Reshaping a minibinder for a Tsukamurella DUF1707 protein

The target was a DUF1707 domain-containing protein from Tsukamurella.

Target sequence: MADSDGIRVGDPERQRAVELLGEAMATGYLTVEEFDQRTHAAYAAANRGELQVLVNDLPIRDRLFPAVPEVADRPVEVLDLEWTTVHRKGVWTVPARLRITGSTGTAKIDFRNADFPYGGVEIDVQVSWSTLKLHLTPTMRVDASGMDYSGWSSLKDKAGPAAGAAGPFLVLRGSASAGSTIQLRR

Starting binder sequence: MTVKEQFGIVMQRATETMAEIKGDEELEEQLIDAMEKITDKYIVKYQEEQARLKAASGGSSNNN

A model of the two together, with the target as the first chain:
């Protein structure tokens, strides 16, 4: 939490904060004067913490930077891709955290008939020369902003945006290297 | 030569080729797609190699 508060922001994050402040004013949580004051502060903000404090007393506070639940005490399911292909398909229970790790492997994970007791999943990726094929529900919302790609690795998003705003979150973070690909589809 | 050693050579050649074609988006995509398929084949070859080695080892050790 404290480490993420120091992450620098740019114009896209500042504009997002102003949009949320405008919504708060339109729904009666801010006066015009408060909106103007907080908008000035938003345009001057250098990091996430400075933007977050501007919305902390508003109902939209969790929509600026979606909070990642504390997962330190939750079980982690590990998918080891070392020279193998790993599958998750059909009816299965999605853990709060998956760790996908290895070299020279393939993970094929089909969420379409899965159960989400935690409202989503955080996937910690540490792979090289591997392919991750993630088949999403129409409503799953994806945050891959925490991924680092090196070599000729990439994310291929053929899924497009989620239908609606209520679906389970998929958070991807970690690293993919040496020609790895993460493929999203719906 | 083991399957891993064979694929190590293939991986290095693919990486060198990717560096040579950098900037040609169509060729980069074609190489990525080809390497995904080749990697899948090498995973199978590796698993077959492991199965053969396990069968040979299991037969030998069970007689002791």
């Amino acid at each position: 939490m404290a480490d993420s508060d120091g992450i620098r922001v740019g114009d896209p994050e500042r504009q997002r904060a102003v949009e949320l402040l405008g919504e708060a004013m339109a729904t009666g949580y801010l006066t015009v004067e408060e909106f103007d004051q907080r908008t000035h502060a938003a345009y001057a903000a250098a990091n996430r913490g400075e933007l977050q404090v501007l919305v902390n007393d508003l109902p939209i506070r969790d929509r600026l930077f979606p909070a990642v639940p504390e997962v330190a005490d939750r079980p982690v399911e590990v998918l080891d891709l070392e020279w193998t292909t790993v599958h998750r398909k059909g009816v299965w229970t999605v853990p709060a955290r998956l760790r996908i790790t290895g070299s020279t492997g393939t993970a094929k994970i089909d969420f379409r008939n899965a159960d989400f007791p935690y409202g989503g999943v955080e996937i910690d990726v540490q792979v090289s020369w591997s392919t991750l094929k993630l088949h999403l529900t129409p409503t799953m919302r994806v945050d891959a902003s925490g991924m680092d790609y090196s070599g000729w690795s990439s994310l291929k998003d053929k899924a497009g945006p989620a239908a609606g705003a209520a679906g389970p979150f998929l958070v991807l973070r970690g690293s993919a290297s040496a020609g790895s690909t993460i493929q999203l589809r719906r | 030569m083991t399957v891993k050693e064979q694929f190590g050579i293939v991986m290095q050649r693919a990486t060198e080729t990717m560096a040579e074609i950098k900037g040609d988006e169509e060729l980069e995509e074609q190489l990525i797609d080809a390497m995904e398929k080749i990697t899948d084949k090498y995973i199978v070859k590796y698993q077959e190699e492991q199965a053969r080695l396990k069968a040979a080892s299991g037969g030998s050790s069970n007689n002791n």

The structures and binding effects described here, however plausible, were all computed rather than measured.

The first mutant made the replacement Tyr42Trp in the second helix of the starting binder, the initial baseline. Tyr42 only grazed the target's Trp83. With Tyr42Trp in place, the target was predicted to be engaged about as well as before, so the baseline stood. The larger ring also just brushed Trp83, probably lying too far out to add useful packing.

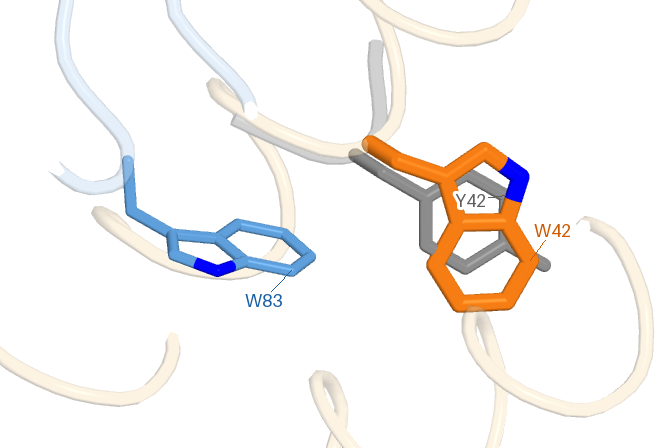
Tyr42Trp beside target Trp83, with the old side chain in gray, the new one in orange and the target in blue. Here and below, any dashes link polar atoms that lie close in one sampled model; a bond that most other predictions lack is treated as absent in the text.

Phe7Trp enlarged a first-helix ring that rested against the target's Trp83, Thr104 and Trp129. Predicted recognition of the target was poorer, and Phe7 stayed. The tryptophan kept the first two contacts and hydrogen-bonded to Thr104 but lost Trp129, suggesting that the bulkier ring fitted this space less well.

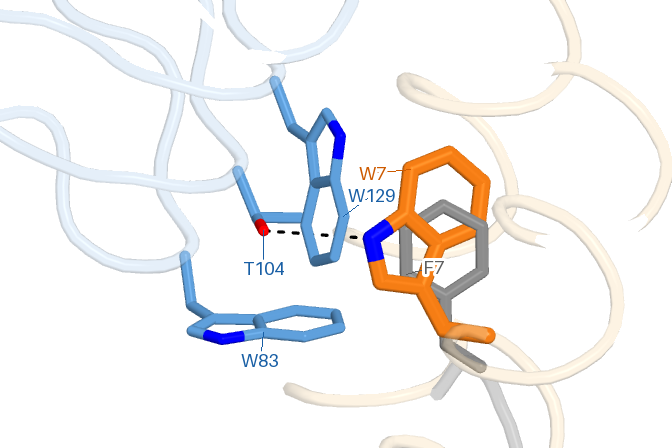
Phe7Trp with target Trp83, Thr104 and Trp129.

Glu36Ile, in the second helix, removed a glutamate that lay against the target's Thr131, formed a salt bridge with its Lys133 and hydrogen-bonded to its Gln183. Modelled binding improved, and this mutant became the baseline. Ile36 touched target Thr131 and Thr181, while the binder's Thr15 gained a hydrogen bond to target Trp152. Threonines carry methyl groups, so this strand surface may suit a nonpolar partner better than a charge that must shed water.

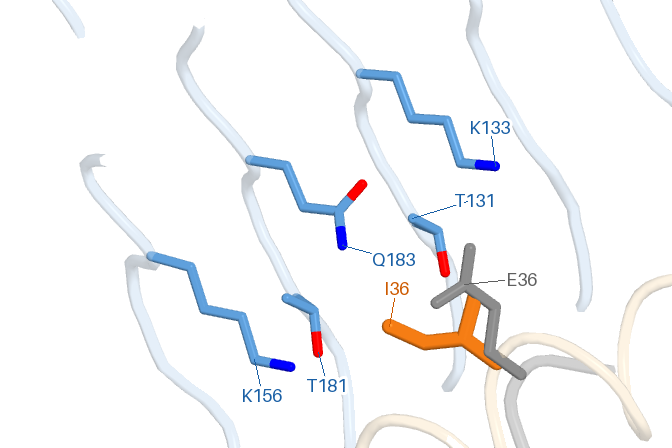
Glu36Ile among target Thr131, Lys133, Thr181 and Gln183.

One turn along, Thr39Ile replaced a residue that both touched and hydrogen-bonded to the target's Trp129. The replacement enhanced predicted affinity and was carried forward. Ile39 still leaned on Trp129, without the hydrogen bond, while the binder's Ala14 and Met35 lost touch with that ring. More hydrocarbon against the tryptophan plausibly outweighed those losses.

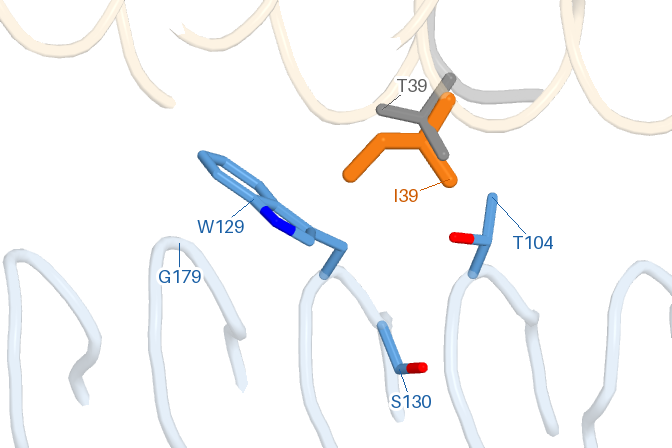
Thr39Ile with target Thr104, Trp129, Ser130 and Gly179.

Ile43Ala shortened a second-helix side chain that spanned the target's Trp83, Thr84, Thr104 and Gly105. This mutant was expected to associate less readily than the baseline and was dropped. Ala43 reached only Trp83, and the binder's Gln47 lost its hydrogen bond to target Thr84. Binder Ile39 picked up the Thr104 and Gly105 contacts, apparently without making up for the missing bulk.

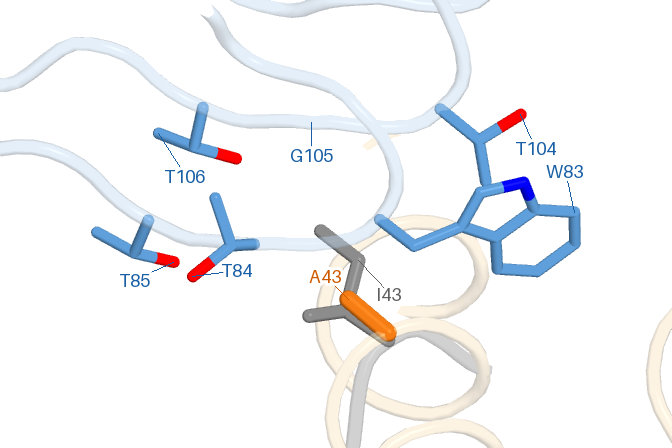
Ile43Ala with target Trp83, Thr84, Thr104 and Gly105.

Back in the first helix, Met18Val changed a residue lying against the target's Trp152. With valine there, modelled engagement was worse, so Met18 remained. Val18 still touched Trp152, and the binder's Met35 even gained contacts with target Trp129 and Gly179. The contacts do not explain the decline, though valine's shorter reach and lower preference for helices may matter.

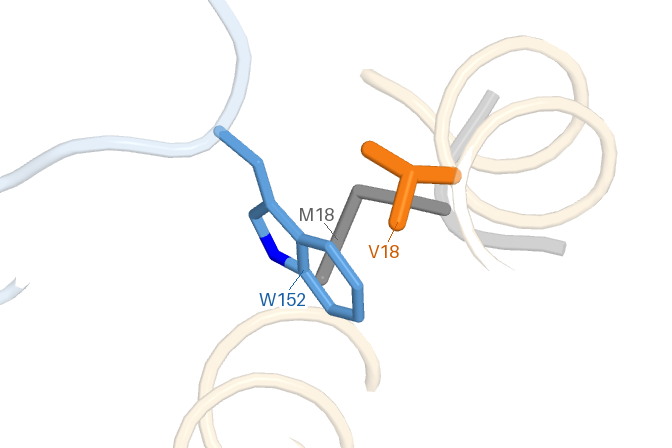
Met18Val beside target Trp152.

Met11Gln/Thr15Asn altered neighbouring turns of the first helix, where Met11 touched the target's Trp129 and Thr15 hydrogen-bonded to its Trp152. Computed recognition was better, and both replacements joined the baseline. Gln11 stayed against Trp129, and Asn15 touched that ring while bonding to Trp152. The binder's Ala14 now met both tryptophans, and its Met35 regained Trp129. The helices may have settled more snugly around the rings, but neither replacement can be credited alone.

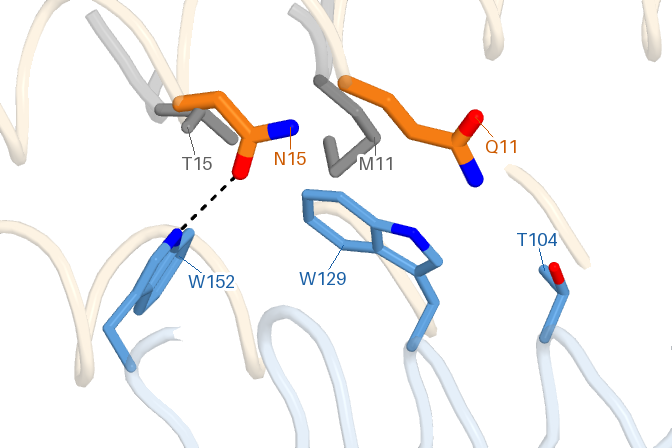
Met11Gln/Thr15Asn with target Thr104, Trp129 and Trp152.

Ile32Thr/Met35Trp changed two second-helix residues that rested on the target's Trp152, with Met35 also reaching its Trp129. When the pair was introduced, predicted binding weakened, and the baseline was retained. Thr32 only skimmed target Trp152, Lys156 and Thr181. Trp35 touched both tryptophans, but the binder's Ala14 lost Trp152. Lost packing, crowding by the new ring, or both could be responsible.

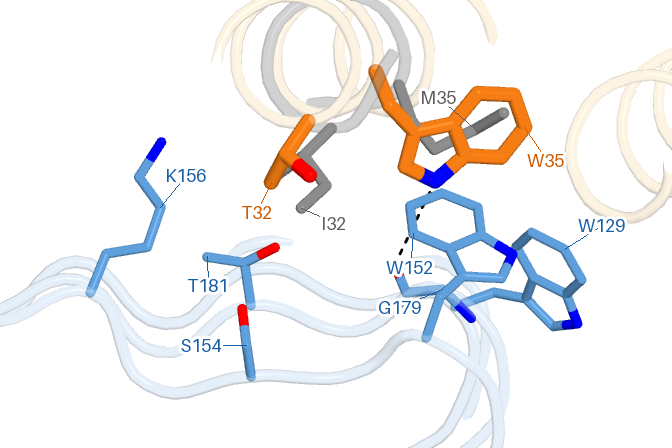
Ile32Thr/Met35Trp with target Trp129, Trp152, Lys156 and Thr181.

Gln11Lys put a positive charge where the binder's glutamine lay along the target's Trp129. It was neutral for predicted affinity and was not adopted. Lys11 kept that contact, although the binder's Ile43 lost target Thr104. Both side chains have a hydrocarbon stem, which may matter more to the ring than the group at the tip.

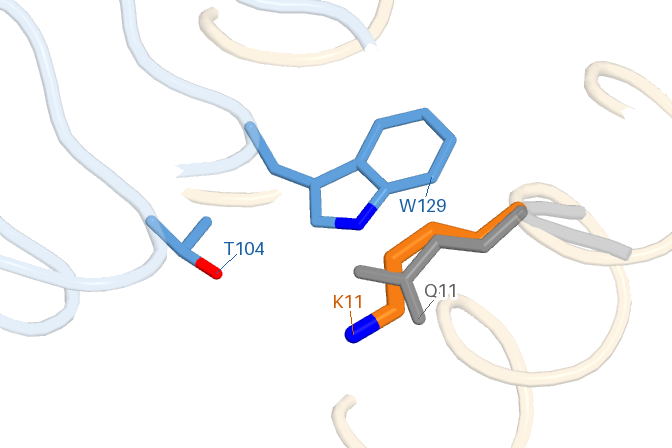
Gln11Lys with target Thr104 and Trp129.

Gln47His, farther along the second helix, replaced a hydrogen-bond partner of the target's Thr84. The mutant was expected to associate about as readily as the baseline, which stayed unchanged. His47 bonded instead to the backbone of target Trp83, and the binder's Val3 gained a contact with that residue, in what looked like an even trade.

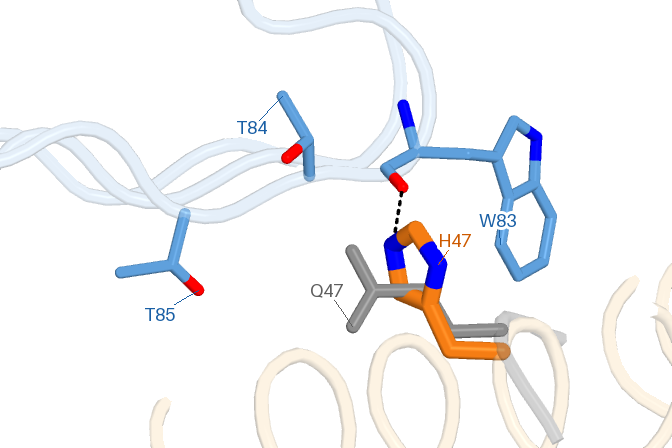
Gln47His with target Trp83, Thr84 and Thr85.

Gln47Met exchanged the same glutamine, with its bond to target Thr84, for a nonpolar residue. With methionine in place, computed engagement roughly matched the baseline, and Gln47 again stayed. Met47 rested against Thr84, and the binder's Val3 met target Trp83. A hydrogen bond from this position therefore seemed dispensable.

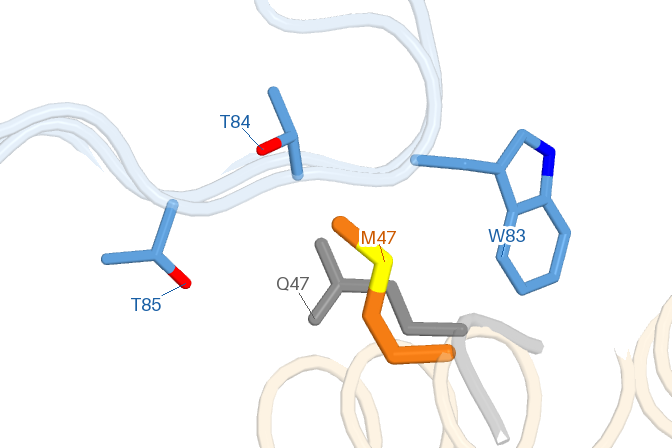
Gln47Met with target Trp83, Thr84 and Thr85.

Lys41Glu reversed the charge of a second-helix residue that had no lasting contact with the target. Predicted recognition was intact but no better, so the replacement was left out. Glu41 likewise found no regular partner, which probably explains why the charge mattered little.

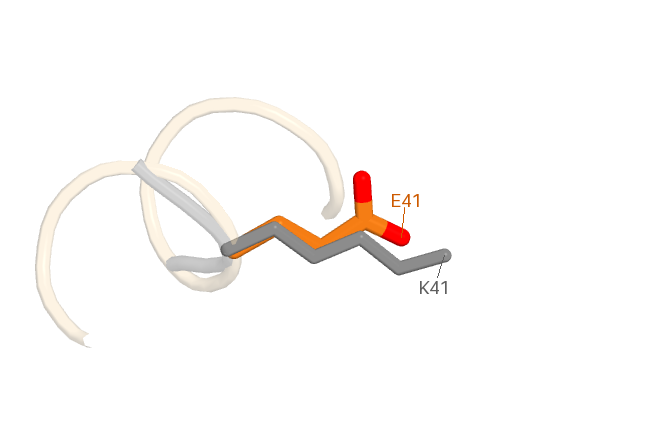
Lys41Glu, with no target residue near enough to be drawn.

Asn15Tyr/Tyr46Trp enlarged a residue in each helix. Asn15 had touched the target's Trp129 and bonded to its Trp152, while Tyr46 lay against its Trp83. Introducing the pair weakened modelled binding, and neither was kept. Tyr15 touched Trp129 and Trp152 and hydrogen-bonded to the target's Gln15 and Glu19, but no longer to Trp152. Trp46 stayed on Trp83, and the binder's Ile39 lost target Ser130. Either larger side chain may have disturbed the fit.

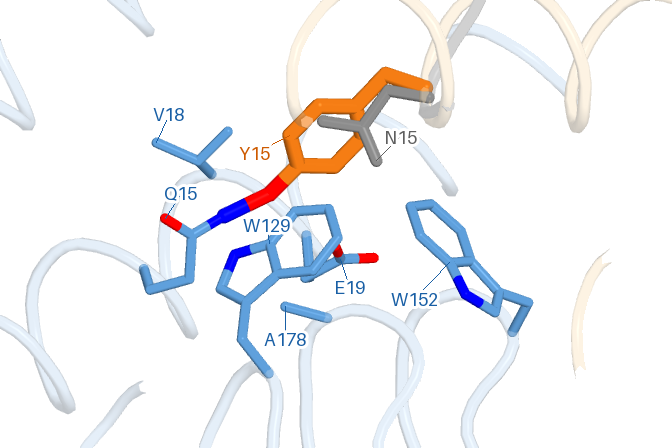
Asn15Tyr with target Gln15, Glu19, Trp129 and Trp152, the old binder overlaid on the new pose.

Asn15Arg changed only the asparagine that bridged target Trp129 and Trp152. The replacement reduced predicted affinity and was discarded. Arg15 kept the Trp129 contact but lost the hydrogen bond to Trp152, suggesting that a compact, neutral side chain suits this spot better than a long, charged one.

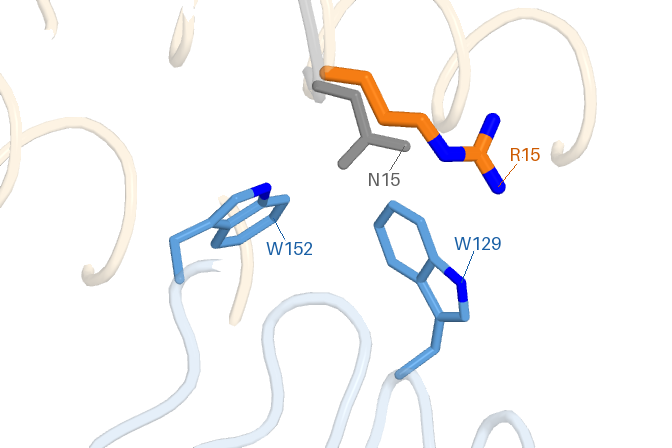
Asn15Arg with target Trp129 and Trp152.

Tyr46Phe removed the hydroxyl from a binder ring resting on the target's Trp83. This mutant was computed to associate about as readily as the baseline, and Tyr46 remained. Phe46 made the same contact, so the ring probably supplied what mattered.

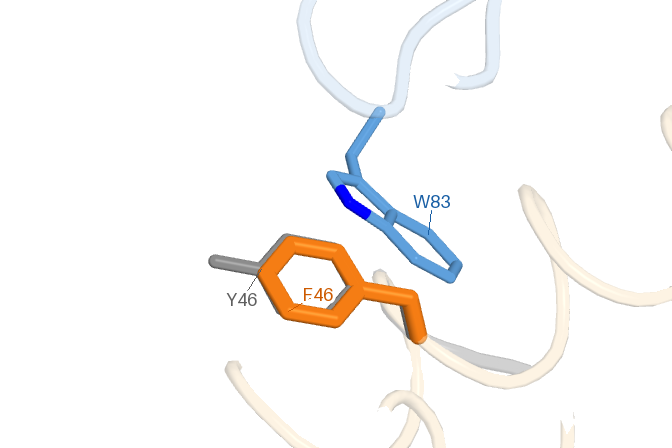
Tyr46Phe beside target Trp83.

Asp33Asn neutralized a second-helix residue that formed a salt bridge with the target's Lys156. With asparagine there, the target was engaged about equally well in the predictions, and Asp33 stayed. Asn33 hydrogen-bonded to the same lysine, apparently an adequate substitute for the charge pair.

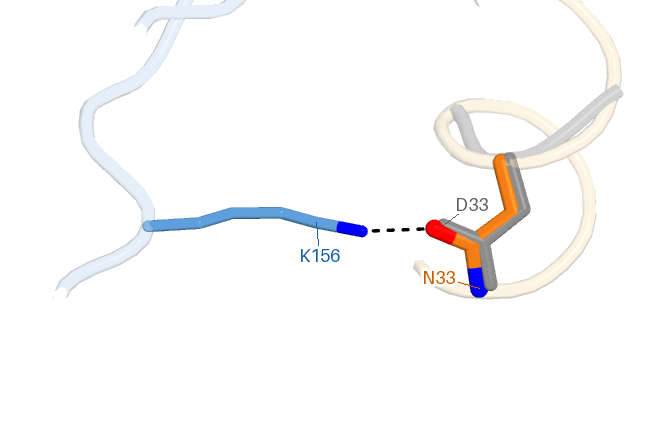
Asp33Asn beside target Lys156.

Ala14His/Ile32Thr changed a residue in each helix. Both had touched the target's Trp152, and Ala14 also met its Trp129. Modelled recognition was essentially unchanged, as was the choice of baseline. His14 touched only Trp129, and Thr32 settled against target Lys156 and Thr181. Trp152 lost its hydrogen bond with binder Asn15 and its contact with binder Met35, but gained binder Lys22 as a partner. The new contacts may have offset the losses. Thr32 was thus tolerable in this pairing, and the Asn15 bond did not seem indispensable.

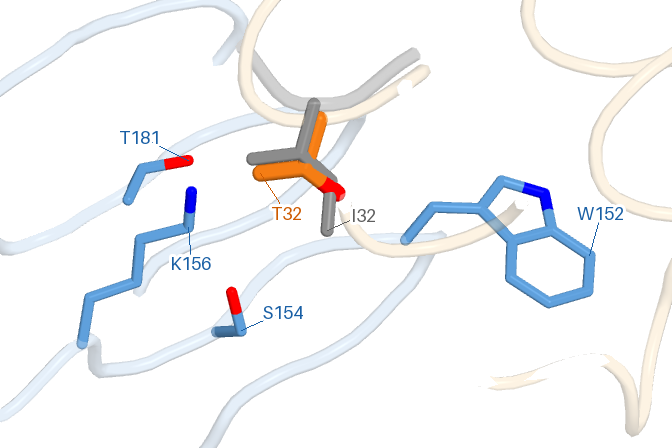
Ile32Thr with target Trp152, Ser154, Lys156 and Thr181.

Met18Leu/Ile36Ala replaced the methionine lying on the target's Trp152 and the isoleucine covering its Thr131 and Thr181. When both were introduced, predicted binding fell sharply, and the mutant was set aside. Leu18 still touched Trp152, whereas Ala36 scarcely reached Thr131. Uncovering the threonines is a likely cause, but leucine may share the blame, since valine at position 18 had also kept its contact and still fared worse.

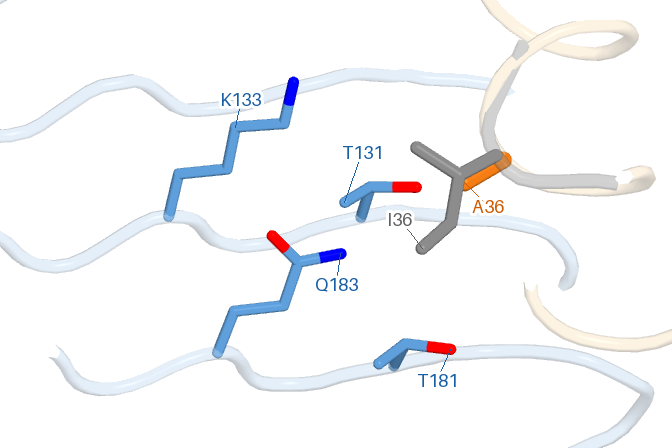
Ile36Ala with target Thr131, Lys133, Thr181 and Gln183.

The best design overall was Met11Gln/Thr15Asn/Glu36Ile/Thr39Ile. It was predicted to bind far better than the starting design, and its interface was modelled with confidence.

Final binder sequence: MTVKEQFGIVQQRANETMAEIKGDEELEEQLIDAMIKIIDKYIVKYQEEQARLKAASGGSSNNN

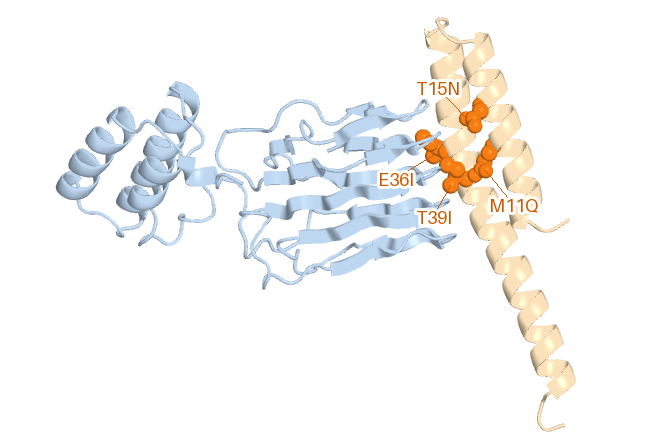
The whole final complex, with the target in pale blue, the binder in pale orange and the side chains that differ from the start as orange spheres.

For this target, the predictions favored a binder that covered Trp83, Trp129, Trp152 and the nearby threonines with closely fitting side chains. The clearest preferences were for isoleucine at binder position 36 against target Thr131 and Thr181, at 39 against target Trp129, and at 43 across target Trp83, Thr84, Thr104 and Gly105. At 36 and 39, this held even at the cost of polar contacts. On the binder's first helix, they favored Phe7 against target Trp83 and Thr104, Met18 against target Trp152, and the pairing of Gln11 with a compact Asn15 beside target Trp129 and Trp152.

The predictions left room for variation at binder positions 41, 42 and 47, and accepted lysine at 11, asparagine at 33 and phenylalanine at 46. They argued against shrinking Ile43 or Met18, enlarging Phe7 to tryptophan, and placing arginine at 15. They also disfavored Ile32Thr/Met35Trp, Asn15Tyr/Tyr46Trp and, most strongly, Met18Leu/Ile36Ala. Overall, they rewarded snug packing more than bigger rings or extra hydrogen bonds alone.